Substitutions in a minibinder against thymidylate kinase

Target, thymidylate kinase: MAAGLFVTFEGVEGAGKSTQVRLLRESLSRSGIAHVFTREPGGTPLGERMRELLIDPAQTMTAEAEVLLFNACRAELVDKIIAPALLERKLVVSDRFWDATLAYQGYGRGLPLSTLLTVSMFAARRLTPDITVLLDIPQTVSQSRLGGRAPDRLEAEDSRFHERVAHGYRDLAAKDPDRFVVLDGSRPPEELAAVILEAVKGRWHA

Starting binder, 69 residues: MSEAEELARRLREAIERALREFRGDPEAQRELRRVARRAAAERTLTDLLKVQAIFDRVYRRALRRRARR

Predicted starting complex, target first:
């Protein structure tokens, strides 16, 4: 695959990912760096329709169906958006990628990590992130940030599920420290944004 | 030949090609040799798939360095 840089953001809901994605986009625009921003599930017309099913709390599905729908979104996103942008030597940022499948469906739901990795690599045509920013927060902080609004399907899971997901992200980061930038999501957004931009620009220019 | 053995063979060959392709890149040489050692040590399909992911990342990083030169 080409000379572009593929950056992903990961973390449980309420960790501040959307704020940091927005701040990074603004900084890259000011720097004149050609970029593309996207998200999972979604990012393509077909993917956005599948997203509606995946987040709908009224929709039931097996854990296996859930994985396959996420990976269908991923396959479309890689083909239509991510791979072409990387071939054009752009900086691509995705809000979530296959680490989320490992964290949520693997650690959270108990599906075998080897199977999830195999399916994810198939869907992504072996495209892997160059940098993964993990915004990590205590579960108690995460739950308080979400309180008062209607949860999506995954947000509606109990606290033990979300503890397993957070642990899963930390375990994934510990096993691939060269790729992960782990940050305390409770820190001031401006401090986090500066660290993230430095890490991303360092890899972009390296 | 098992799937793991076949993947290990393909990985070894890809790493050898990359080592030749990036002879002028000392960082790529160090990284590719580290990946080669991991590929030689791993036995299961799952662990070899993880090494393949690391190889792909190292390869793309070397391509990026060359594109800037």
């Amino acid at each position: 695959m080409a000379a572009g840089l593929f950056v992903t953001f990961e973390g449980v809901e309420g960790a501040g990912k959307s704020t940091q994605v927005r701040l990074l986009r603004e900084s890259l625009s000011r720097s004149g760096i050609a970029h593309v921003f996207t998200r999972e599930p979604g990012g393509t017309p077909l993917g956005e329709r599948m997203r509606e099913l995946l987040i709908d709390p009224a929709q039931t599905m097996t854990a296996e169906a859930e994985v396959l729908l996420f990976n269908a979104c991923r396959a479309e996103l890689v083909d239509k958006i991510i791979a072409p942008a990387l071939l054009e030597r752009k900086l691509v940022v995705s809000d979530r990628f296959w680490d989320a499948t490992l964290a949520y469906q693997g650690y959270g739901r108990g599906l075998p990590l080897s199977t999830l990795l195999t399916v994810s690599m198939f869907a992504a045509r072996r495209l892997t992130p160059d940098i993964t920013v993990l915004l990590d927060i205590p579960q108690t902080v995460s739950q308080s940030r979400l309180g008062g609004r209607a949860p999506d399907r995954l947000e509606a899971e109990d606290s033990r599920f979300h503890e397993r997901v957070a642990h899963g992200y930390r375990d994934l980061a510990a096993k691939d420290p060269d790729r992960f930038v782990v940050l305390d999501g409770s820190r001031p957004p401006e401090e986090l944004a500066a660290v993230i931009l430095e890490a991303v620009k360092g890899r972009w220019h390296a | 030949m098992s799937e793991a053995e076949e993947l290990a063979r393909r990985l070894r060959e890809a790493i050898e090609r990359a080592l030749r392709e990036f002879r002028g890149d000392p960082e790529a040489q160090r990284e590719l040799r580290r990946v080669a050692r991991r590929a030689a040590a791993e036995r299961t399909l799952t662990d070899l798939l993880k090494v393949q992911a690391i190889f792909d990342r190292v390869y793309r990083r070397a391509l990026r360095r060359r594109a800037r030169r």

The binder lays its third helix across a mixed surface on the target. One end of the site holds S114 and the nonpolar L117 and M121. Beyond them come a loop from R126 to D130, the acidic D176 and D178, and the target's two termini. All structures and binding effects here are computed, and none is measured.

The first mutant is D56S. Binder D56 forms a salt bridge with target R126. The substitution is expected to weaken the complex greatly, and no reliable binding arrangement emerges. Serine is short and uncharged, so the starting design probably depends on that charge pair.

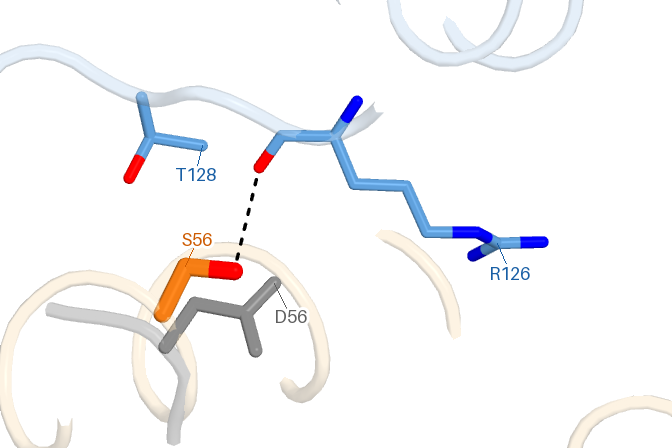
D56S beside target R126 and T128, with the old side chain gray, the new one orange and target residues blue. The close-ups each come from a single predicted structure, whose polar contacts are dashed; the discussion ignores those that don't recur across predictions.

D56H/L63R replaces the same aspartate along with binder L63, which rests against target M1. This variant is predicted to reduce affinity sharply, and its placement is uncertain. Histidine cannot supply a negative charge to target R126, though the loss could also come from L63R.

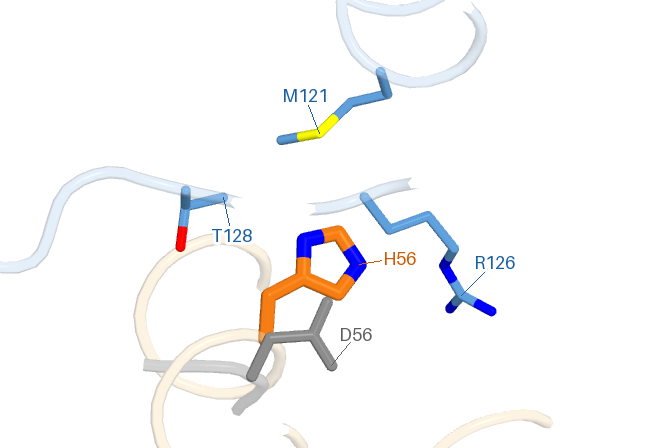
D56H with target M121, R126 and T128.

Next is A53S/R60F. Binder A53 grazes target T128, while R60 lies against target M1, hydrogen-bonds to the G4 backbone and pairs with D130. The result is modelled as a much looser binder than the start, with no settled position. Phenylalanine can make neither polar bond of R60, a plausible cause that this pair does not isolate.

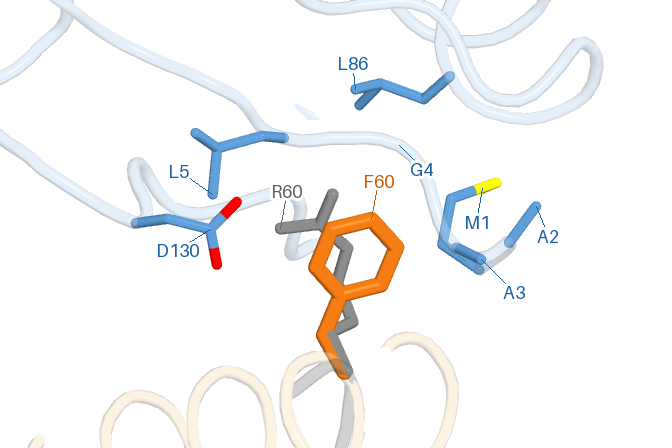
R60F laid onto the earlier pose, near target M1, G4 and D130.

Q52L changes a binder glutamine that leans on target R126. The computed verdict is a large gain. Leucine still touches R126 and also reaches target M121. Binder D56 now nestles against R126 too, while L49 loses its contact with M121. A nonpolar side chain probably suits the methionine and the arginine's carbon stem better than an amide does. Q52L becomes the best design so far.

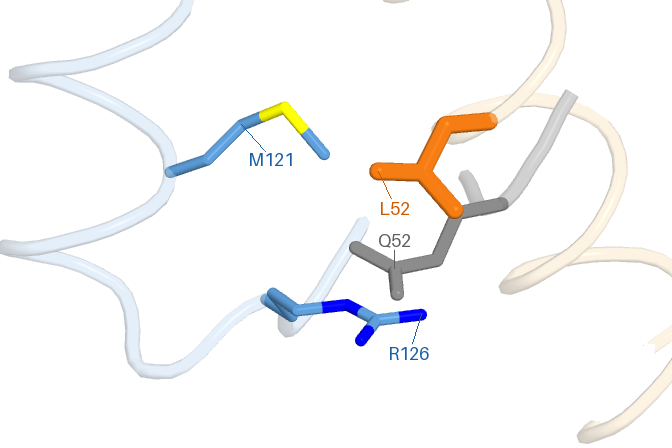
Q52L with target M121 and R126.

D56Y replaces the aspartate that now both rests against and pairs with target R126. One would expect this variant to bind far more weakly than the best design so far. It has no dependable bound structure. A large ring does no better here than serine did, which points to the missing charge more than to size.

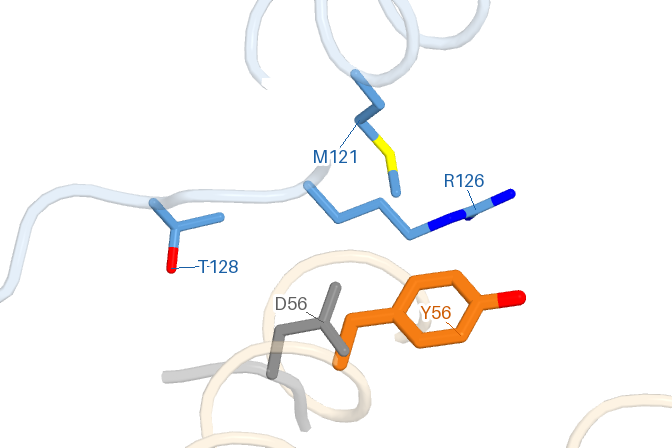
D56Y with target M121, R126 and T128.

L45F/R61G alters binder L45, which touches target S114, and R61, which pairs with target D178 but sits near the positive R203. The pair is expected to weaken the complex severely, leaving its geometry unclear. Phenylalanine may crowd S114, or glycine may cost a salt bridge and loosen the helix.

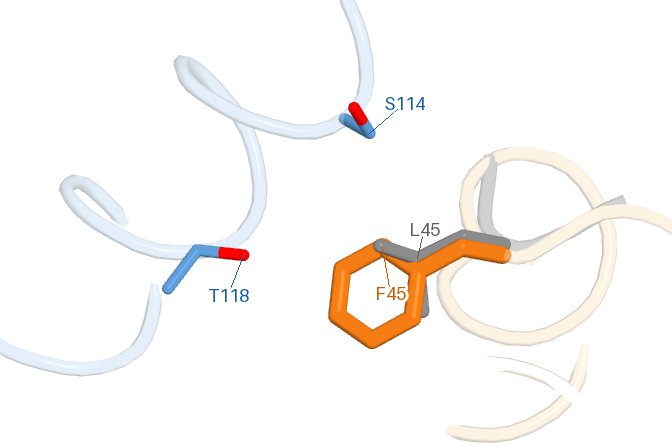
L45F overlaid on the earlier pose, with target S114 and T118.

L52G removes the side chain lying against target M121 and R126. It is predicted to be a strongly affinity-reducing change, and the binder finds no convincing placement. This supports a role for leucine's packing, although glycine may also destabilize the helix.

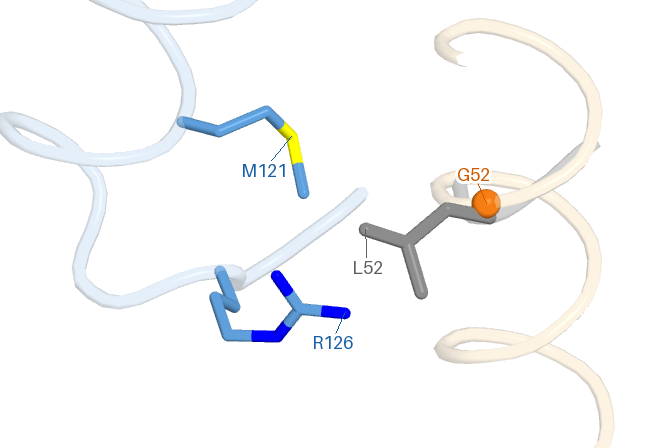
L52G with target M121 and R126.

Under evaluation next is R57N. Binder R57 contacts target D130 and the like-charged R179, and forms salt bridges with D176 and D178. The mutant is modelled as a far looser binder, without a trustworthy arrangement. At this stage the design seems to need arginine's reach and charge at the acidic patch.

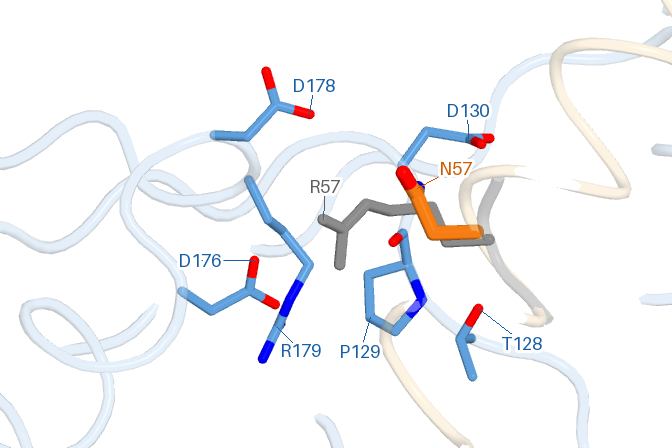
R57N placed on the earlier pose, near target D130, D176, D178 and R179.

K50F/D56K changes binder K50, which sits near the equally positive target K175, and D56, the partner of target R126. The predicted verdict is a large gain. F50 settles among target L102, L117, L172 and K175. K56 touches R126 despite their matching charges, while binder L52 loses contact with R126 and R60 with target L127. The likeliest reading is that filling a nonpolar pocket and relieving repulsion at K175 outweigh the lost salt bridge, though neither substitution is tested alone. Both are carried forward with Q52L.

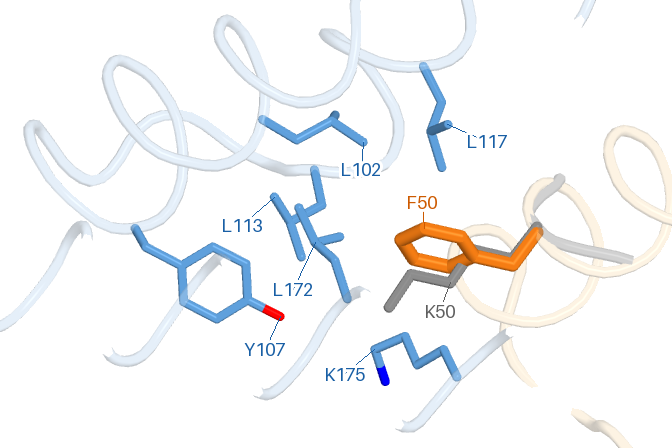
K50F with target L102, L117, L172 and K175.

T46D/A67R replaces binder T46, now against target L113, and A67, which only brushes target R89. One would expect much weaker binding than for the best design so far, and no clear complex forms in the model. A charge beside leucine may be costly, as may an arginine near R89.

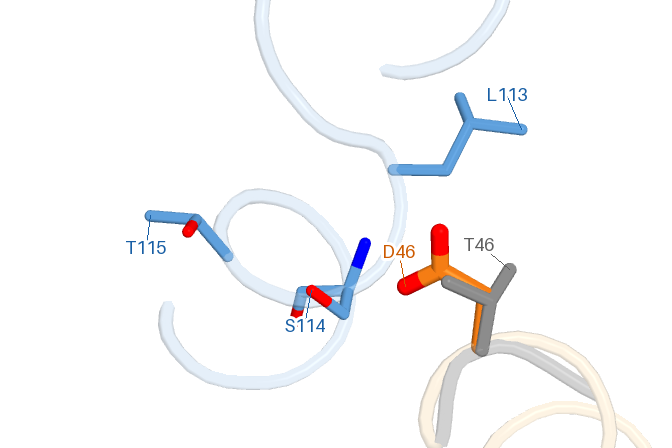
T46D laid onto the earlier pose, with target L113, S114 and T115.

R57G/R68T removes two binder arginines. R57 contacts target D130 and R179 and pairs with D176, and R68 hydrogen-bonds to the backbone of target A206. The pair is expected to leave the complex about as strong as before. The G57 backbone bonds to target T128, and T68 meets A3. Binder F50 adds contact with target L113, and R60 with L127 and D130. These may offset the losses, but the mutant is not kept.

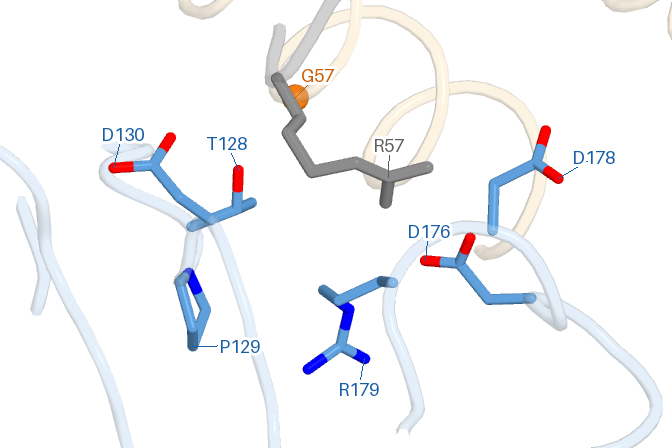
R57G with target T128, D130, D176 and R179.

L63W/R64F changes binder L63, which touches target A2, and R64, which touches target A2 and A3 and pairs with D130. The variant is predicted to be roughly affinity-neutral. W63 finds no lasting partner, while F64 lies against target A3 and L86. Binder R60 trades its bonds to the target backbone at M1 and G4 for one at T128, and also touches L127. New packing seems to balance lost polar bonds, and the design stays as it was.

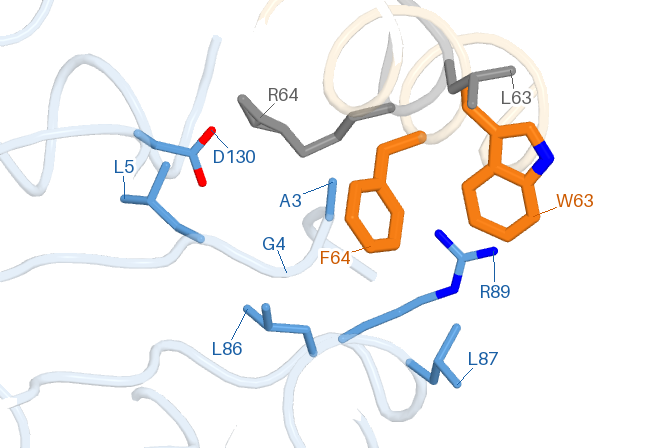
L63W/R64F with target A3, L86, R89 and D130.

F50E/K56Q replaces the ring lodged among target L102, L117, L172 and K175, and the lysine beside target R126. The result is computed to be a far looser binder, with no well-defined position. Glutamate could in principle pair with K175, but burying its charge among leucines probably costs more. A contribution from K56Q cannot be excluded.

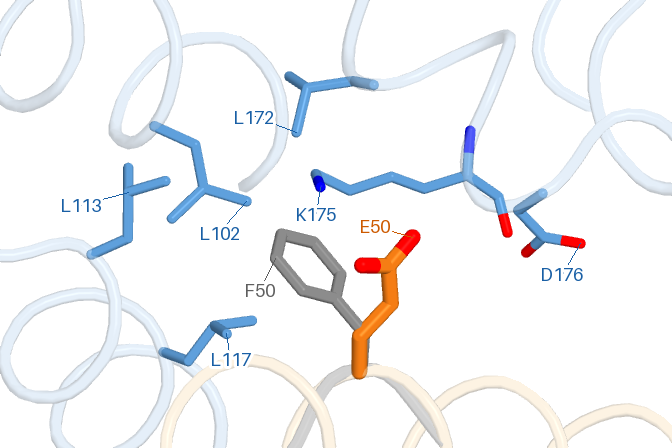
F50E overlaid on the earlier pose, among target L102, L117, L172 and K175.

K56N/R57N changes the lysine next to target R126 and the arginine paired with target D176. The computed verdict is about neutral, and the pair is not adopted. N56 only skims target R126 and T128, while N57 hydrogen-bonds to the backbone of target P129. R57N alone was very damaging earlier, so the interface containing F50 may rely less on this salt bridge.

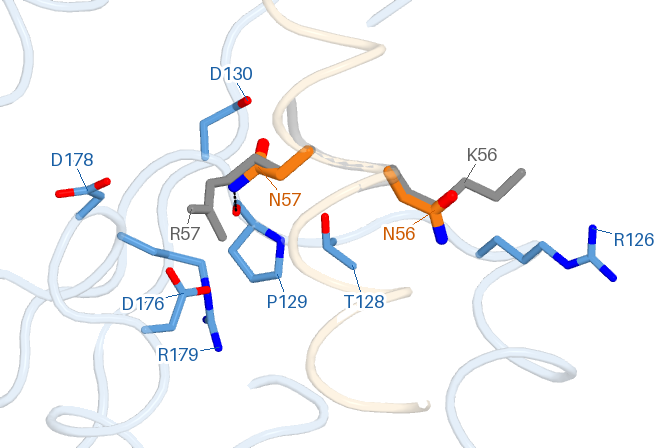
K56N/R57N with target R126, T128, P129 and D176.

L45V shortens the binder leucine that rests on target S114. One would expect it to bind about as tightly as the best design so far. Valine scarcely reaches S114, suggesting that close packing here adds little. Leucine stays.

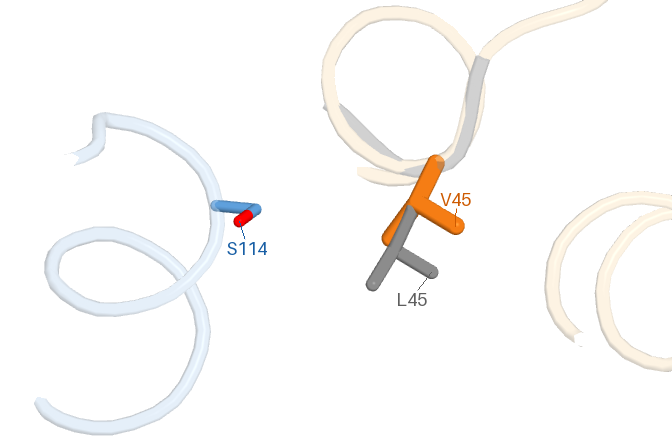
L45V with target S114.

R38W/R60H alters R38 on the binder's second helix, which hydrogen-bonds to the backbone of target K175, and R60, which bonds to the target backbone at M1 and G4 and pairs with D130. It is expected to weaken the complex greatly, and no contacts can be assigned reliably. Histidine is shorter than arginine and mostly neutral. Both mutants lacking R60 fare badly, hinting that it matters, but each carries a second substitution.

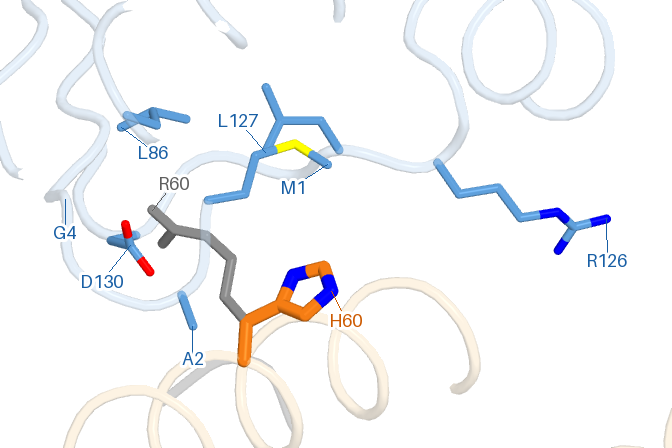
R60H placed on the earlier pose, near target M1, G4 and D130.

A53S/K56N changes binder A53, in faint contact with target W98, M121 and T128, and K56, which lies against the positive target R126. This variant is predicted to enhance affinity. S53 fits against W98, and its backbone hydrogen-bonds to T128. N56 bonds to the R126 backbone. Binder L49, R57 and R60 gain contacts with target M121, T128 and L127, respectively. Compact polar residues and relief of repulsion may let the helix seat more closely, though their shares cannot be separated. Both join the best design so far.

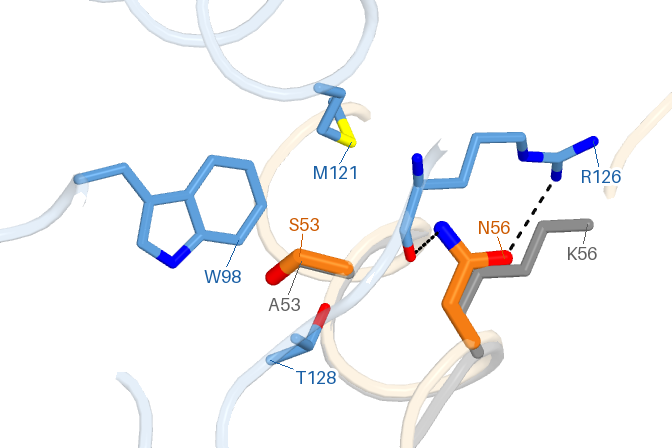
A53S/K56N with target W98, M121, R126 and T128.

L49F/R57E replaces binder L49, which contacts target S114, L117 and M121, and R57, which contacts target T128, D130 and R179 and pairs with D176. The mutant is modelled as a much looser binder and cannot be placed with assurance. Uncharged residues were tolerated at 57 once F50 was present, but glutamate may be repelled by the nearby aspartates. The ring at 49 may also be too bulky.

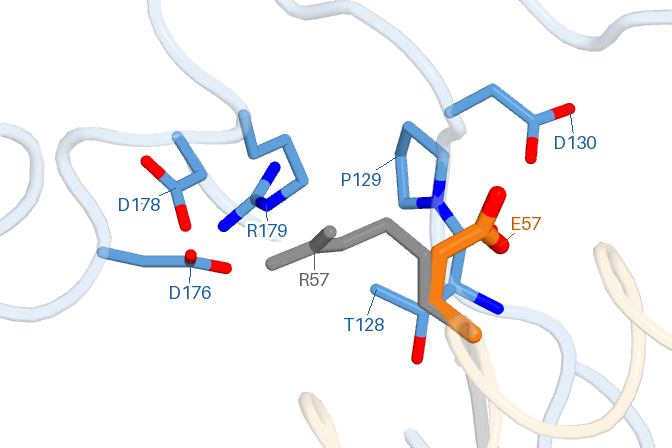
R57E laid onto the earlier pose, near target D130, D176, D178 and R179.

The best design overall carries K50F/Q52L/A53S/D56N. It is predicted to bind far better than the start, with a confidently modelled interface.

Final binder: MSEAEELARRLREAIERALREFRGDPEAQRELRRVARRAAAERTLTDLLFVLSIFNRVYRRALRRRARR

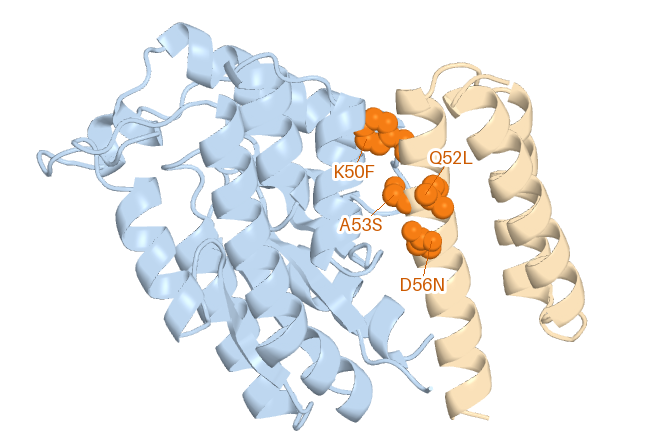
The final complex, with the target pale blue, the binder pale orange and side chains that differ from the start as orange spheres.

For this target, the predictions favor a helix with a nonpolar anchor: phenylalanine at binder position 50, among target L102, L117 and L172, and leucine at 52, against target M121. Beside it they favor compact polar residues, serine at 53 together with asparagine at 56, facing target W98 and the R126 loop. Without F50, the salt bridges from binder D56 and R57 appear necessary, whereas with it both positions accept other residues. Arginine at binder 60, paired with target D130, appears worth keeping. Binder positions 63, 64 and 68 are more forgiving, and 45 accepts valine.

The predictions disfavor glycine at binder position 52. On the less certain evidence of paired substitutions, they also disfavor a charge at 50, acidic residues at 46 or 57, and bulky rings at 45 or 49.